Interviewer: The target is cyclic pyranopterin monophosphate synthase: MSGLTHFDESGRAHMVDVSEKPVTARVAVARGAVKMSAETLALVTEGRAEKGDVLGVARLAGIMGAKRTADLIPLCHPLPITKVALELTADPALPGVVVEATVKTGGQTGVEMEALTAVSVACLTIYDMVKAVEKGMEITGIRLLLKEGGKSGRFEASA

The starting binder is a nanobody: QWQLVESGGGLVQAGGSLRLSCTASGRIEDVFLLGWYRQTAGNEREWVAFILRKGETLYADSVKGRFTISRDNAKNTVYLQMNSLKPEDTAVYYCARSDAALFRRPLKLYWGQGTPVTVSS

Predicted starting complex, target first:
């Protein structure tokens, strides 16, 4: 039985048995970006048409990241994820690639860490595949946009 | 040996239009990246627009909605239609291309000689 870790009044970490919490639909949306030159963005965009689909590989990596969050974030536990979806969009105004992850579960705790990890791993994958072209790319703006479900209700970031 | 020759620059009043042309000595459907940059005195060249192999277009935010890039493969020519021109658009405009060096080293850009555009208020 998996549990949620938290700290008691003395600061000690301990497992909390979450089997008694109601099961509700949980959704989280996170966003981040990889800033790059317009030339590099064009290469990434054109690469989708040839070999080495940077955005496609990054999408897959982000899905893997969401599912492996408990392996990476020490106080997170494995969750029964029902959906992981990533949208990776070329944004010439940035310029760069905007990454947005939506994660859903029917589990007993929220999935904001899974959404944030999905975005983070996708961004790292873009950087890794493109770094020979531009070492100075910047991973930026990783944040939660939406959290919905559970006792605390809905959180929605502005813009 | 590839060469790029820009034309169509000149003096125009704010609100006016110009169409720039860039004629290539090689086949433009064979290049990876083709587009336009501009440069004001004392500054680095800034990106304006690209047209990609599949016809996708990318625009800098400052020109989006006012400028249109297009190409004619039969004439080996890329165009920049510039509408609703502002004094801030005053610059030397350069046609640019890059050979594909897919993901192994920084892109190398090849430039034309430039065509000056002056937008008076």
């Amino acid at each position: 039985m998996s549990g949620l870790t938290h700290f008691d009044e003395s600061g000690r970490a301990h497992m909390v048995d979450v089997s008694e919490k109601p099961v509700t639909a949980r959704v989280a949306v996170a966003r981040g970006a990889v800033k790059m030159s317009a030339e590099t963005l064009a290469l990434v965009t054109e690469g989708r048409a040839e070999k080495g689909d940077v955005l496609g590989v990054a999408r897959l990596a982000g899905i893997m990241g969401a599912k492996r969050t408990a392996d990476l974030i020490p106080l997170c536990h494995p969750l029964p994820i029902t959906k992981v979806a990533l949208e990776l969009t070329a944004d010439p105004a940035l310029p760069g690639v905007v990454v947005e992850a939506t994660v859903k579960t029917g589990g007993q705790t929220g999935v904001e860490m899974e959404a944030l990890t999905a975005v983070s791993v996708a961004c790292l994958t873009i950087y890794d595949m493109v770094k020979a072209v531009e070492k100075g790319m910047e991973i930026t703006g990783i944040r939660l946009l939406l959290k919905e479900g559970g006792k605390s209700g809905r959180f929605e970031a502005s813009a | 040996q590839w060469q790029l020759v820009e034309s169509g620059g000149g003096l125009v009043q704010a609100g006016g239009s110009l169409r720039l042309s860039c004629t290539a000595s090689g086949r433009i459907e064979d290049v990876f990246l083709l587009g336009w940059y501009r440069q004001t005195a004392g500054n680095e060249r800034e990106w304006v627009a690209f047209i990609l192999r599949k016809g996708e277009t990318l625009y800098a935010d400052s020109v989006k909605g006012r400028f249109t890039i297009s190409r004619d493969n039969a004439k080996n020519t890329v165009y920049l239609q510039m509408n609703s021109l502002k004094p801030e658009d005053t610059a030397v405009y350069y046609c640019a291309r890059s050979d594909a060096a897919l993901f192994r080293r920084p892109l190398k850009l090849y430039w034309g000689q430039g065509t000056p555009v002056t937008v008076s208020s």

Where do they meet?

Designer: Mainly along the target's helix from Ala38 to Glu46, with the Pro92 loop and the helix carrying Val133 nearby. The binder's Phe32, Trp47, Phe50 and Phe103 cover nonpolar surface. Its Tyr37 hydrogen-bonds to target Glu39, and its Arg53 forms a salt bridge with target Glu46. Numbering is sequential along each chain, with no antibody scheme. Every structure and binding verdict here comes from computation rather than measurement.

Interviewer: The binder's Leu33, in CDR1, rests against target Glu39. Can you tell me whether aspartate in place of Leu33 improves affinity?

Designer: No, predicted affinity drops, and the design has no reliable pose. Aspartate probably gives up packing while setting a negative charge beside the target's glutamate.

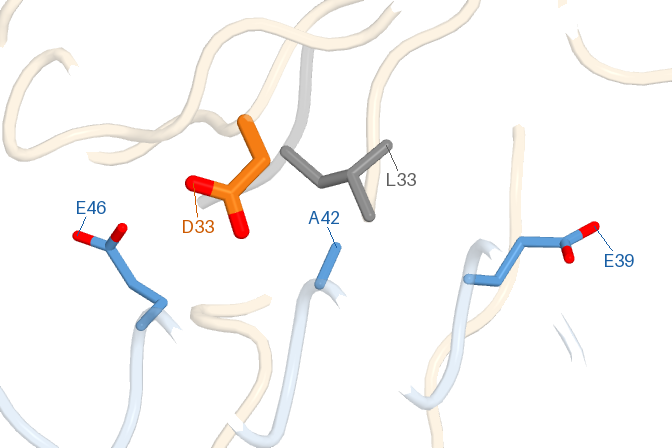
Aspartate in place of Leu33, with the old side chain gray, the new one orange, and target Glu39, Ala42 and Glu46 blue. Each close-up shows one of several predicted models, with close polar atoms joined by dashes; the text goes by what most predictions agree on, which may be fewer bonds.

Interviewer: In CDR2, Phe50 covers target Ala38, Glu39 and Ala42. Does lysine in place of Phe50 improve binding?

Designer: No, it makes predicted binding worse, and the binder's placement becomes uncertain. Lysine could in principle pair with the glutamate, but a flat ring likely covers the two alanines better. The start remains the running best.

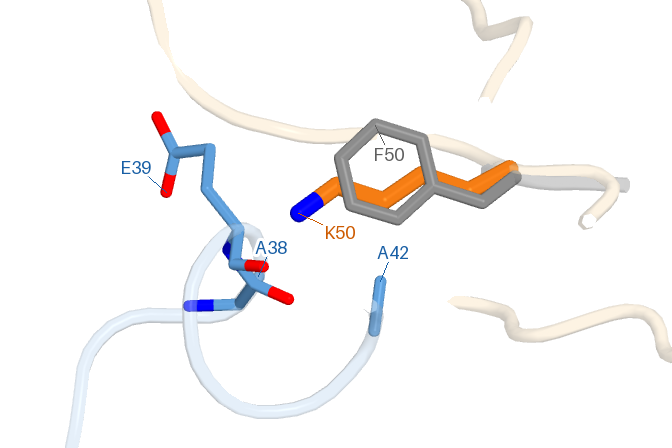
Lysine in place of Phe50, with target Ala38, Glu39 and Ala42.

Interviewer: Next come isoleucine in place of Phe32, isoleucine in place of Tyr59 and tyrosine in place of Leu102, one in each CDR. Phe32 contacts target Leu43 and Glu46, while Tyr59 grazes target Pro92 and Leu102 grazes target Leu43. Is this a worse binder than the running best?

Designer: No, it is predicted to bind better, and all three mutations carry forward. Ile32 keeps only target Glu46, Ile59 stays peripheral, and Tyr102 lies against target Leu43 and Glu50. The tyrosine's reach may help, but this design cannot separate the three contributions.

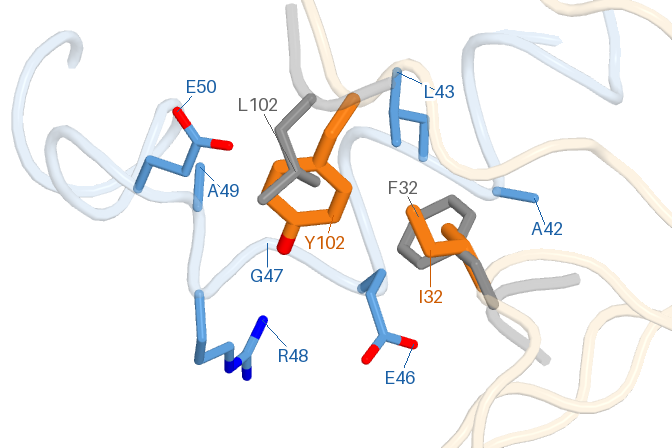
Isoleucine in place of Phe32 and tyrosine in place of Leu102, with target Leu43, Glu46 and Glu50.

Interviewer: Consider lysine in place of Ile32, phenylalanine in place of Arg53, and valine in place of both Tyr102 and Pro106. Ile32 touches target Glu46, which Arg53 holds by a salt bridge and a backbone hydrogen bond. Tyr102 meets target Leu43 and Glu50, and Pro106 brushes target Ala132 and Val133. Can you tell me whether affinity improves?

Designer: No, computed affinity drops sharply, with no dependable pose. Losing the salt bridge is a plausible cause, though any of the four mutations could contribute.

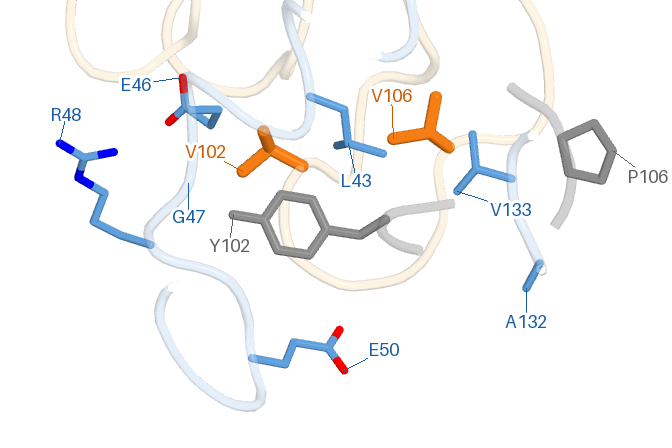
Valine in place of both Tyr102 and Pro106, with target Leu43, Glu50, Ala132 and Val133.

Interviewer: Now take isoleucine in place of Leu52, arginine in place of both Lys54 and Glu56, and aspartate in place of Arg105. Leu52 covers target Ala42, Thr45 and Glu46, and Glu56 meets target Thr45. Lys54 skims target Glu46, and Arg105 skims target Ala132 and Val133. Does this improve binding?

Designer: No, it makes predicted binding far worse. No clear arrangement emerges, so I can only suspect the two charge reversals or the altered branching at binder position 52.

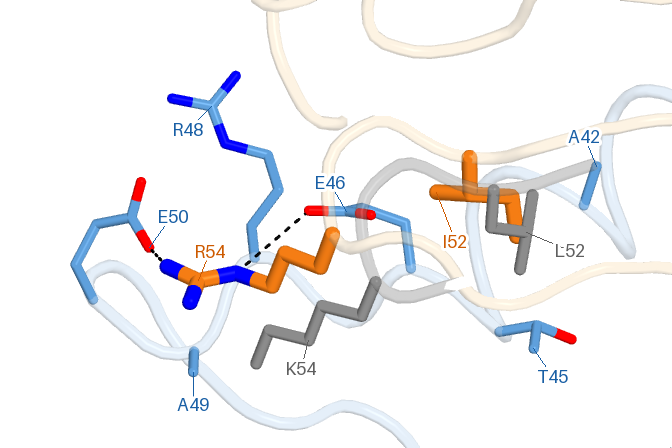
Isoleucine in place of Leu52 and arginine in place of Lys54, with target Ala42, Thr45 and Glu46.

Interviewer: Another design has asparagine in place of both Leu33 and Leu52, arginine in place of Leu107 and tyrosine in place of Leu109. The first two leucines share target Ala42, and all but Leu52 touch target Glu39. Is it worse than the running best?

Designer: Yes, it is expected to bind far worse, and it cannot be placed reliably. Swapping four leucines for more polar residues probably strips nonpolar cover from the target helix.

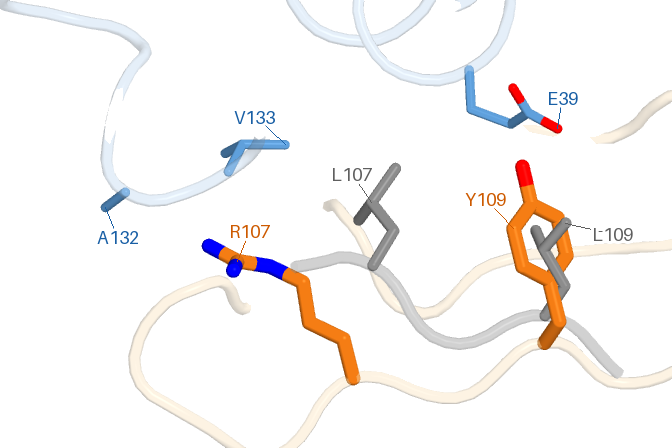
Arginine in place of Leu107 and tyrosine in place of Leu109, with target Glu39, Ala132 and Val133.

Interviewer: The binder's Glu56 meets target Thr45, Leu58 sits on target Ala42, and Arg105 just reaches target Ala132 and Val133. Can you tell me whether aspartate in place of Glu56, isoleucine in place of Leu58 and lysine in place of Arg105 improve affinity?

Designer: No, predicted affinity falls steeply, leaving no trustworthy contacts to inspect. Each mutation preserves chemical class, which suggests that length or shape matters at one or more of these positions.

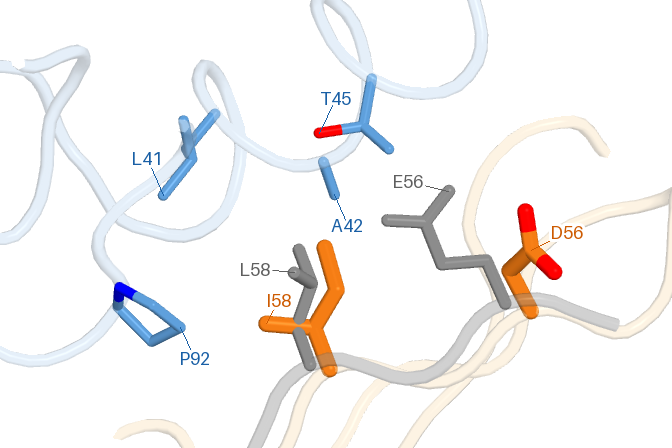
Isoleucine in place of Leu58 and aspartate in place of Glu56, with target Ala42, Thr45 and Pro92.

Interviewer: Take leucine in place of both Ile32 and Tyr102, glutamine in place of Leu33 and glycine in place of Arg104. Ile32 contacts target Glu46, Tyr102 target Leu43 and Glu50, and Leu33 target Glu39 and Ala42. Arg104 grazes target Ala132. Does this improve binding?

Designer: No, modelled binding is much worse, and the pose is unresolved. A polar residue at binder position 33 is again a suspect, and glycine may loosen CDR3.

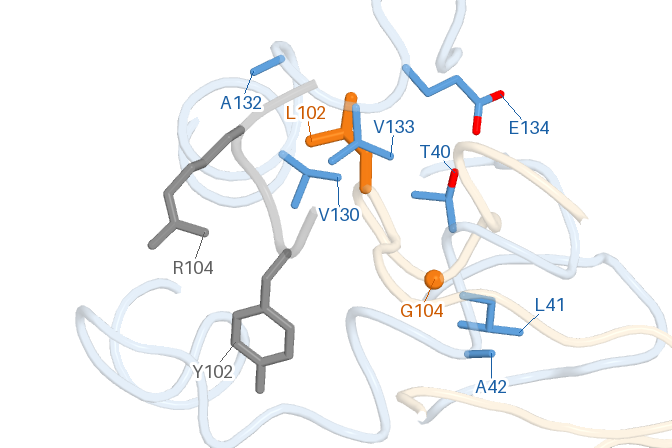
Leucine in place of Tyr102 and glycine in place of Arg104, with target Ala42, Ala132 and Val133.

Interviewer: What about isoleucine in place of Leu34, tyrosine in place of Ile59, leucine in place of Tyr102 and glycine in place of Pro106? Leu34 has no steady target contact, and Tyr102 meets target Leu43 and Glu50. Ile59 brushes target Pro92, and Pro106 brushes target Ala132 and Val133. Is this worse than the running best?

Designer: Yes, it is predicted to bind far worse, with no convincing pose. Trading rigid proline for flexible glycine may unsettle CDR3, or the mutation at position 34 may disturb the binder's own packing.

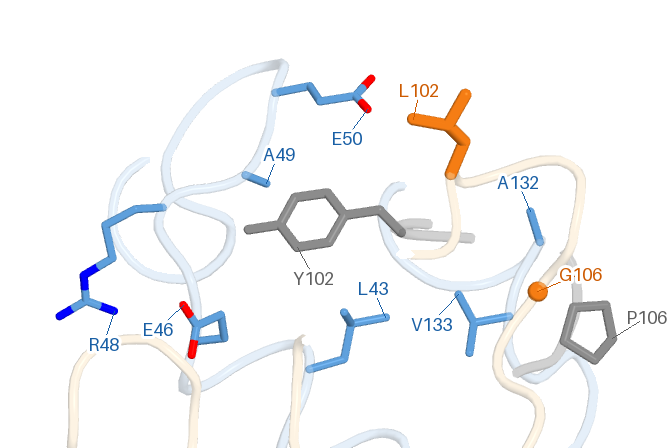
Leucine in place of Tyr102 and glycine in place of Pro106, with target Leu43, Glu50 and Val133.

Interviewer: With Tyr102 still against target Leu43 and Glu50, can you tell me whether alanine in place of Tyr102, on its own, improves affinity?

Designer: No, predicted affinity is about steady, and the running best keeps its tyrosine. Ala102 retains only a faint contact with target Glu50, so the ring's packing seems to contribute little.

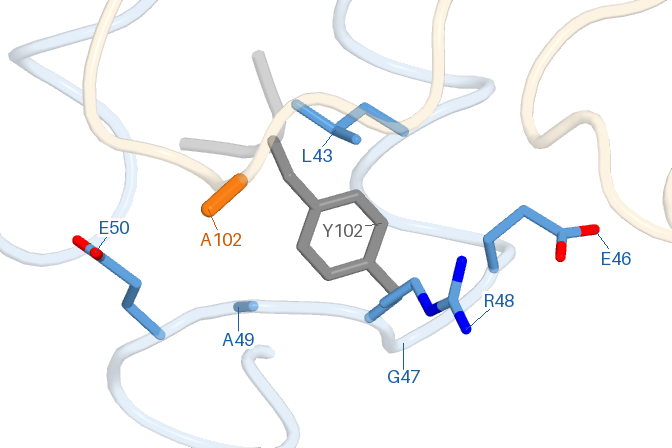
Alanine in place of Tyr102, with target Leu43 and Glu50.

Interviewer: In CDR3, Leu107 leans on target Glu39. Does isoleucine in place of Leu107 improve binding?

Designer: Yes, predicted binding improves, and this becomes the running best. Ile107 keeps target Glu39 and adds target Leu43 and Val133, while Tyr102 leaves target Glu50. Branching closer to the backbone may fit the nonpolar surface between the two helices better.

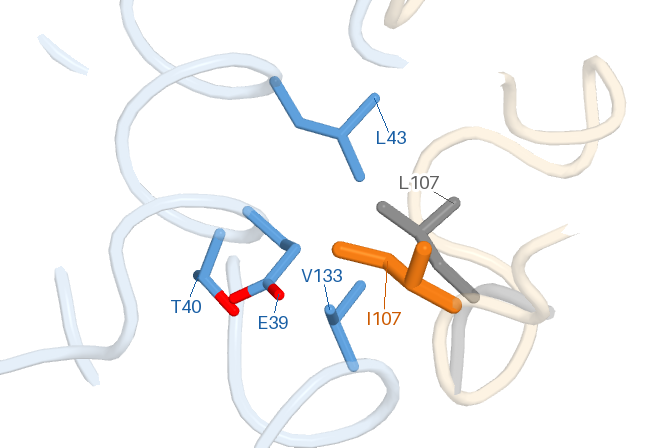
Isoleucine in place of Leu107, with target Glu39, Leu43 and Val133.

Interviewer: Nearby, Arg105 only skims target Ala132 and Val133. With tyrosine in place of Arg105, is the binder worse than the running best?

Designer: Yes, it is computed to bind far worse. Tyr105 skims the same residues, and Tyr102 regains target Glu50, so the contacts don't explain the loss.

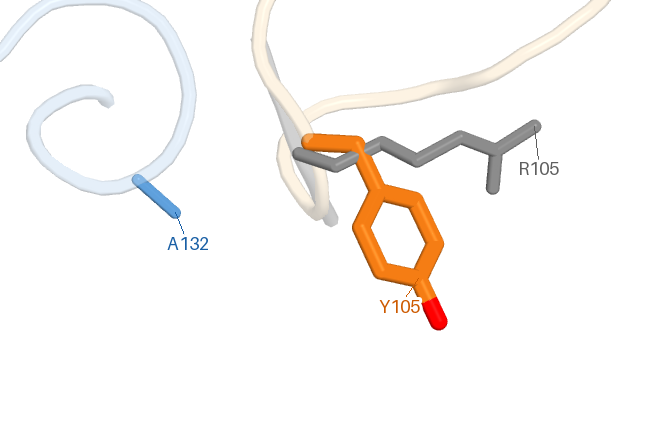
Tyrosine in place of Arg105, with target Ala132.

Interviewer: Leu58 now rests on target Ala42 and Pro92, while Arg105 and Pro106 lightly touch target Ala132 and Val133. Can you tell me whether valine in place of Leu58, isoleucine in place of Arg105 and tryptophan in place of Pro106 improve affinity?

Designer: No, expected affinity drops greatly, and the binder has no well-defined placement. Replacing Arg105 might be enough, though valine could also fall short of the target and tryptophan could crowd CDR3.

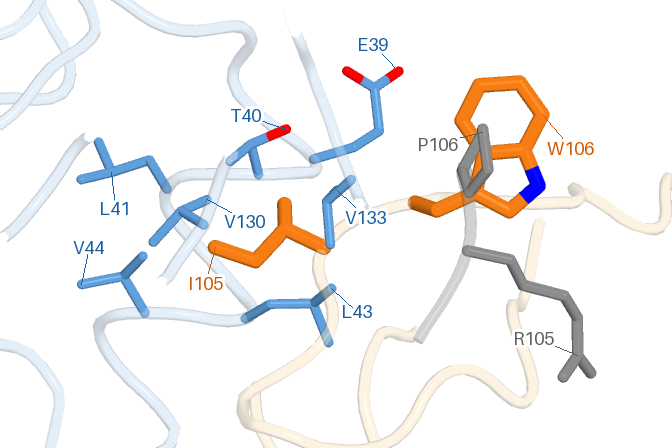
Tryptophan in place of Pro106 and isoleucine in place of Arg105, with target Leu43, Val130 and Val133.

Interviewer: Consider phenylalanine in place of Ile32, methionine in place of Leu58, glycine in place of Tyr102 and valine in place of Ile107. Currently Ile32 contacts target Leu43 and Glu46, Leu58 target Ala42 and Pro92, Tyr102 target Arg48, and Ile107 target Glu39, Leu43 and Val133. Does this improve binding?

Designer: Yes, predicted binding improves, and all four mutations are kept. Phe32 adds target Ala42, and Met58 adds target Ala38 and Leu41. Gly102 hardly touches the target, and Val107 gives up target Val133. Elsewhere, Leu33 leaves target Ala42, and target Glu46 loses its packing with Leu52 and its backbone hydrogen bond with Arg53. Broader coverage by the ring and the flexible methionine may outweigh those losses, but no mutation is isolated.

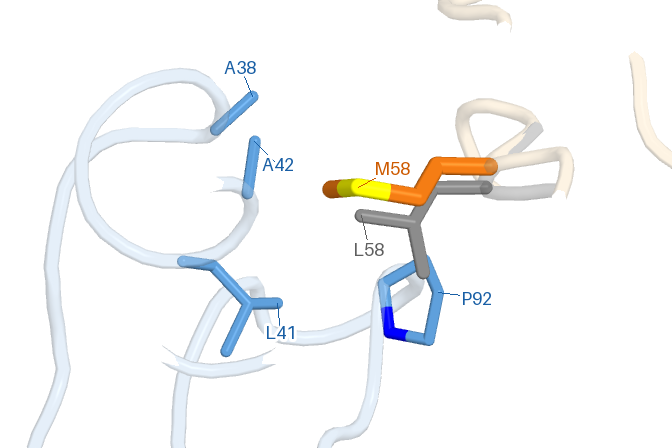
Methionine in place of Leu58, with target Ala38, Leu41, Ala42 and Pro92.

Interviewer: Now take asparagine in place of Phe50, leucine in place of Ile59, glutamine in place of Ala101 and tryptophan in place of Arg105. Phe50 covers target Ala38 and Glu39, and Ala101 makes no consistent contact. Ile59 grazes target Pro92, and Arg105 grazes target Ala132 and Val133. Is this worse than the running best?

Designer: Yes, it is predicted to bind far worse, and its pose is uncertain. Losing Phe50 and Arg105 is the likely problem, since single mutations at each also fare badly.

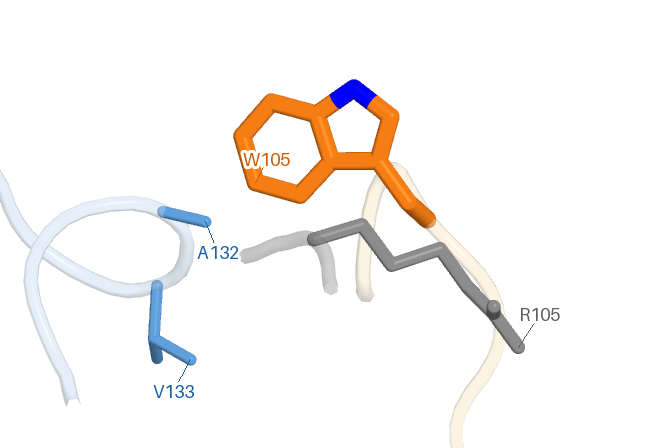
Tryptophan in place of Arg105, with target Ala132 and Val133.

Interviewer: Which design is best overall?

Designer: The one that differs from the start by Met58, Ile59, Gly102 and Val107, with Phe32 restored. It has a confidently modelled interface and is predicted to bind far better than the start: QWQLVESGGGLVQAGGSLRLSCTASGRIEDVFLLGWYRQTAGNEREWVAFILRKGETMIADSVKGRFTISRDNAKNTVYLQMNSLKPEDTAVYYCARSDAAGFRRPVKLYWGQGTPVTVSS

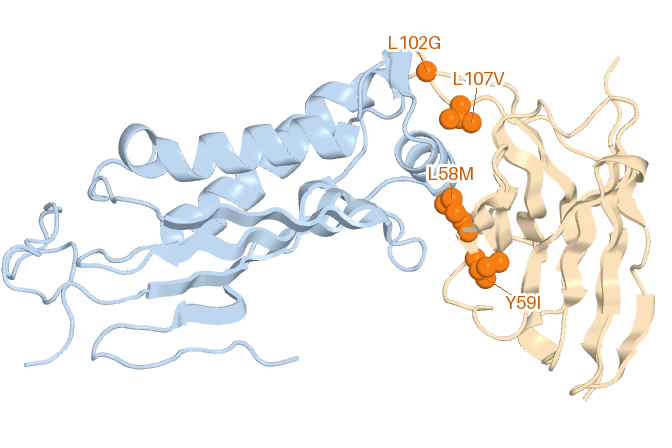
The final complex, with the target pale blue, the binder pale orange, and side chains that differ from the start as orange spheres.

Interviewer: What does this target want from a binder?

Designer: The predictions favor nonpolar cover along the target's main contact helix: aromatic Phe50, aliphatic Leu33 and Leu52, a hydrophobic residue at binder position 32, a long, flexible one at 58, and isoleucine or valine at 107. Several of those preferences rest on combined mutations. The binder's Trp47 and Phe103 extend that cover, though neither is varied. Its Tyr37 and Arg53 give target Glu39 and Glu46 their polar partners, and its position 102 can be small.

The predictions disfavor charged or polar residues at binder positions 33 and 50. They also favor keeping Arg105: despite its faint contacts, every design that replaces it is predicted to bind far worse.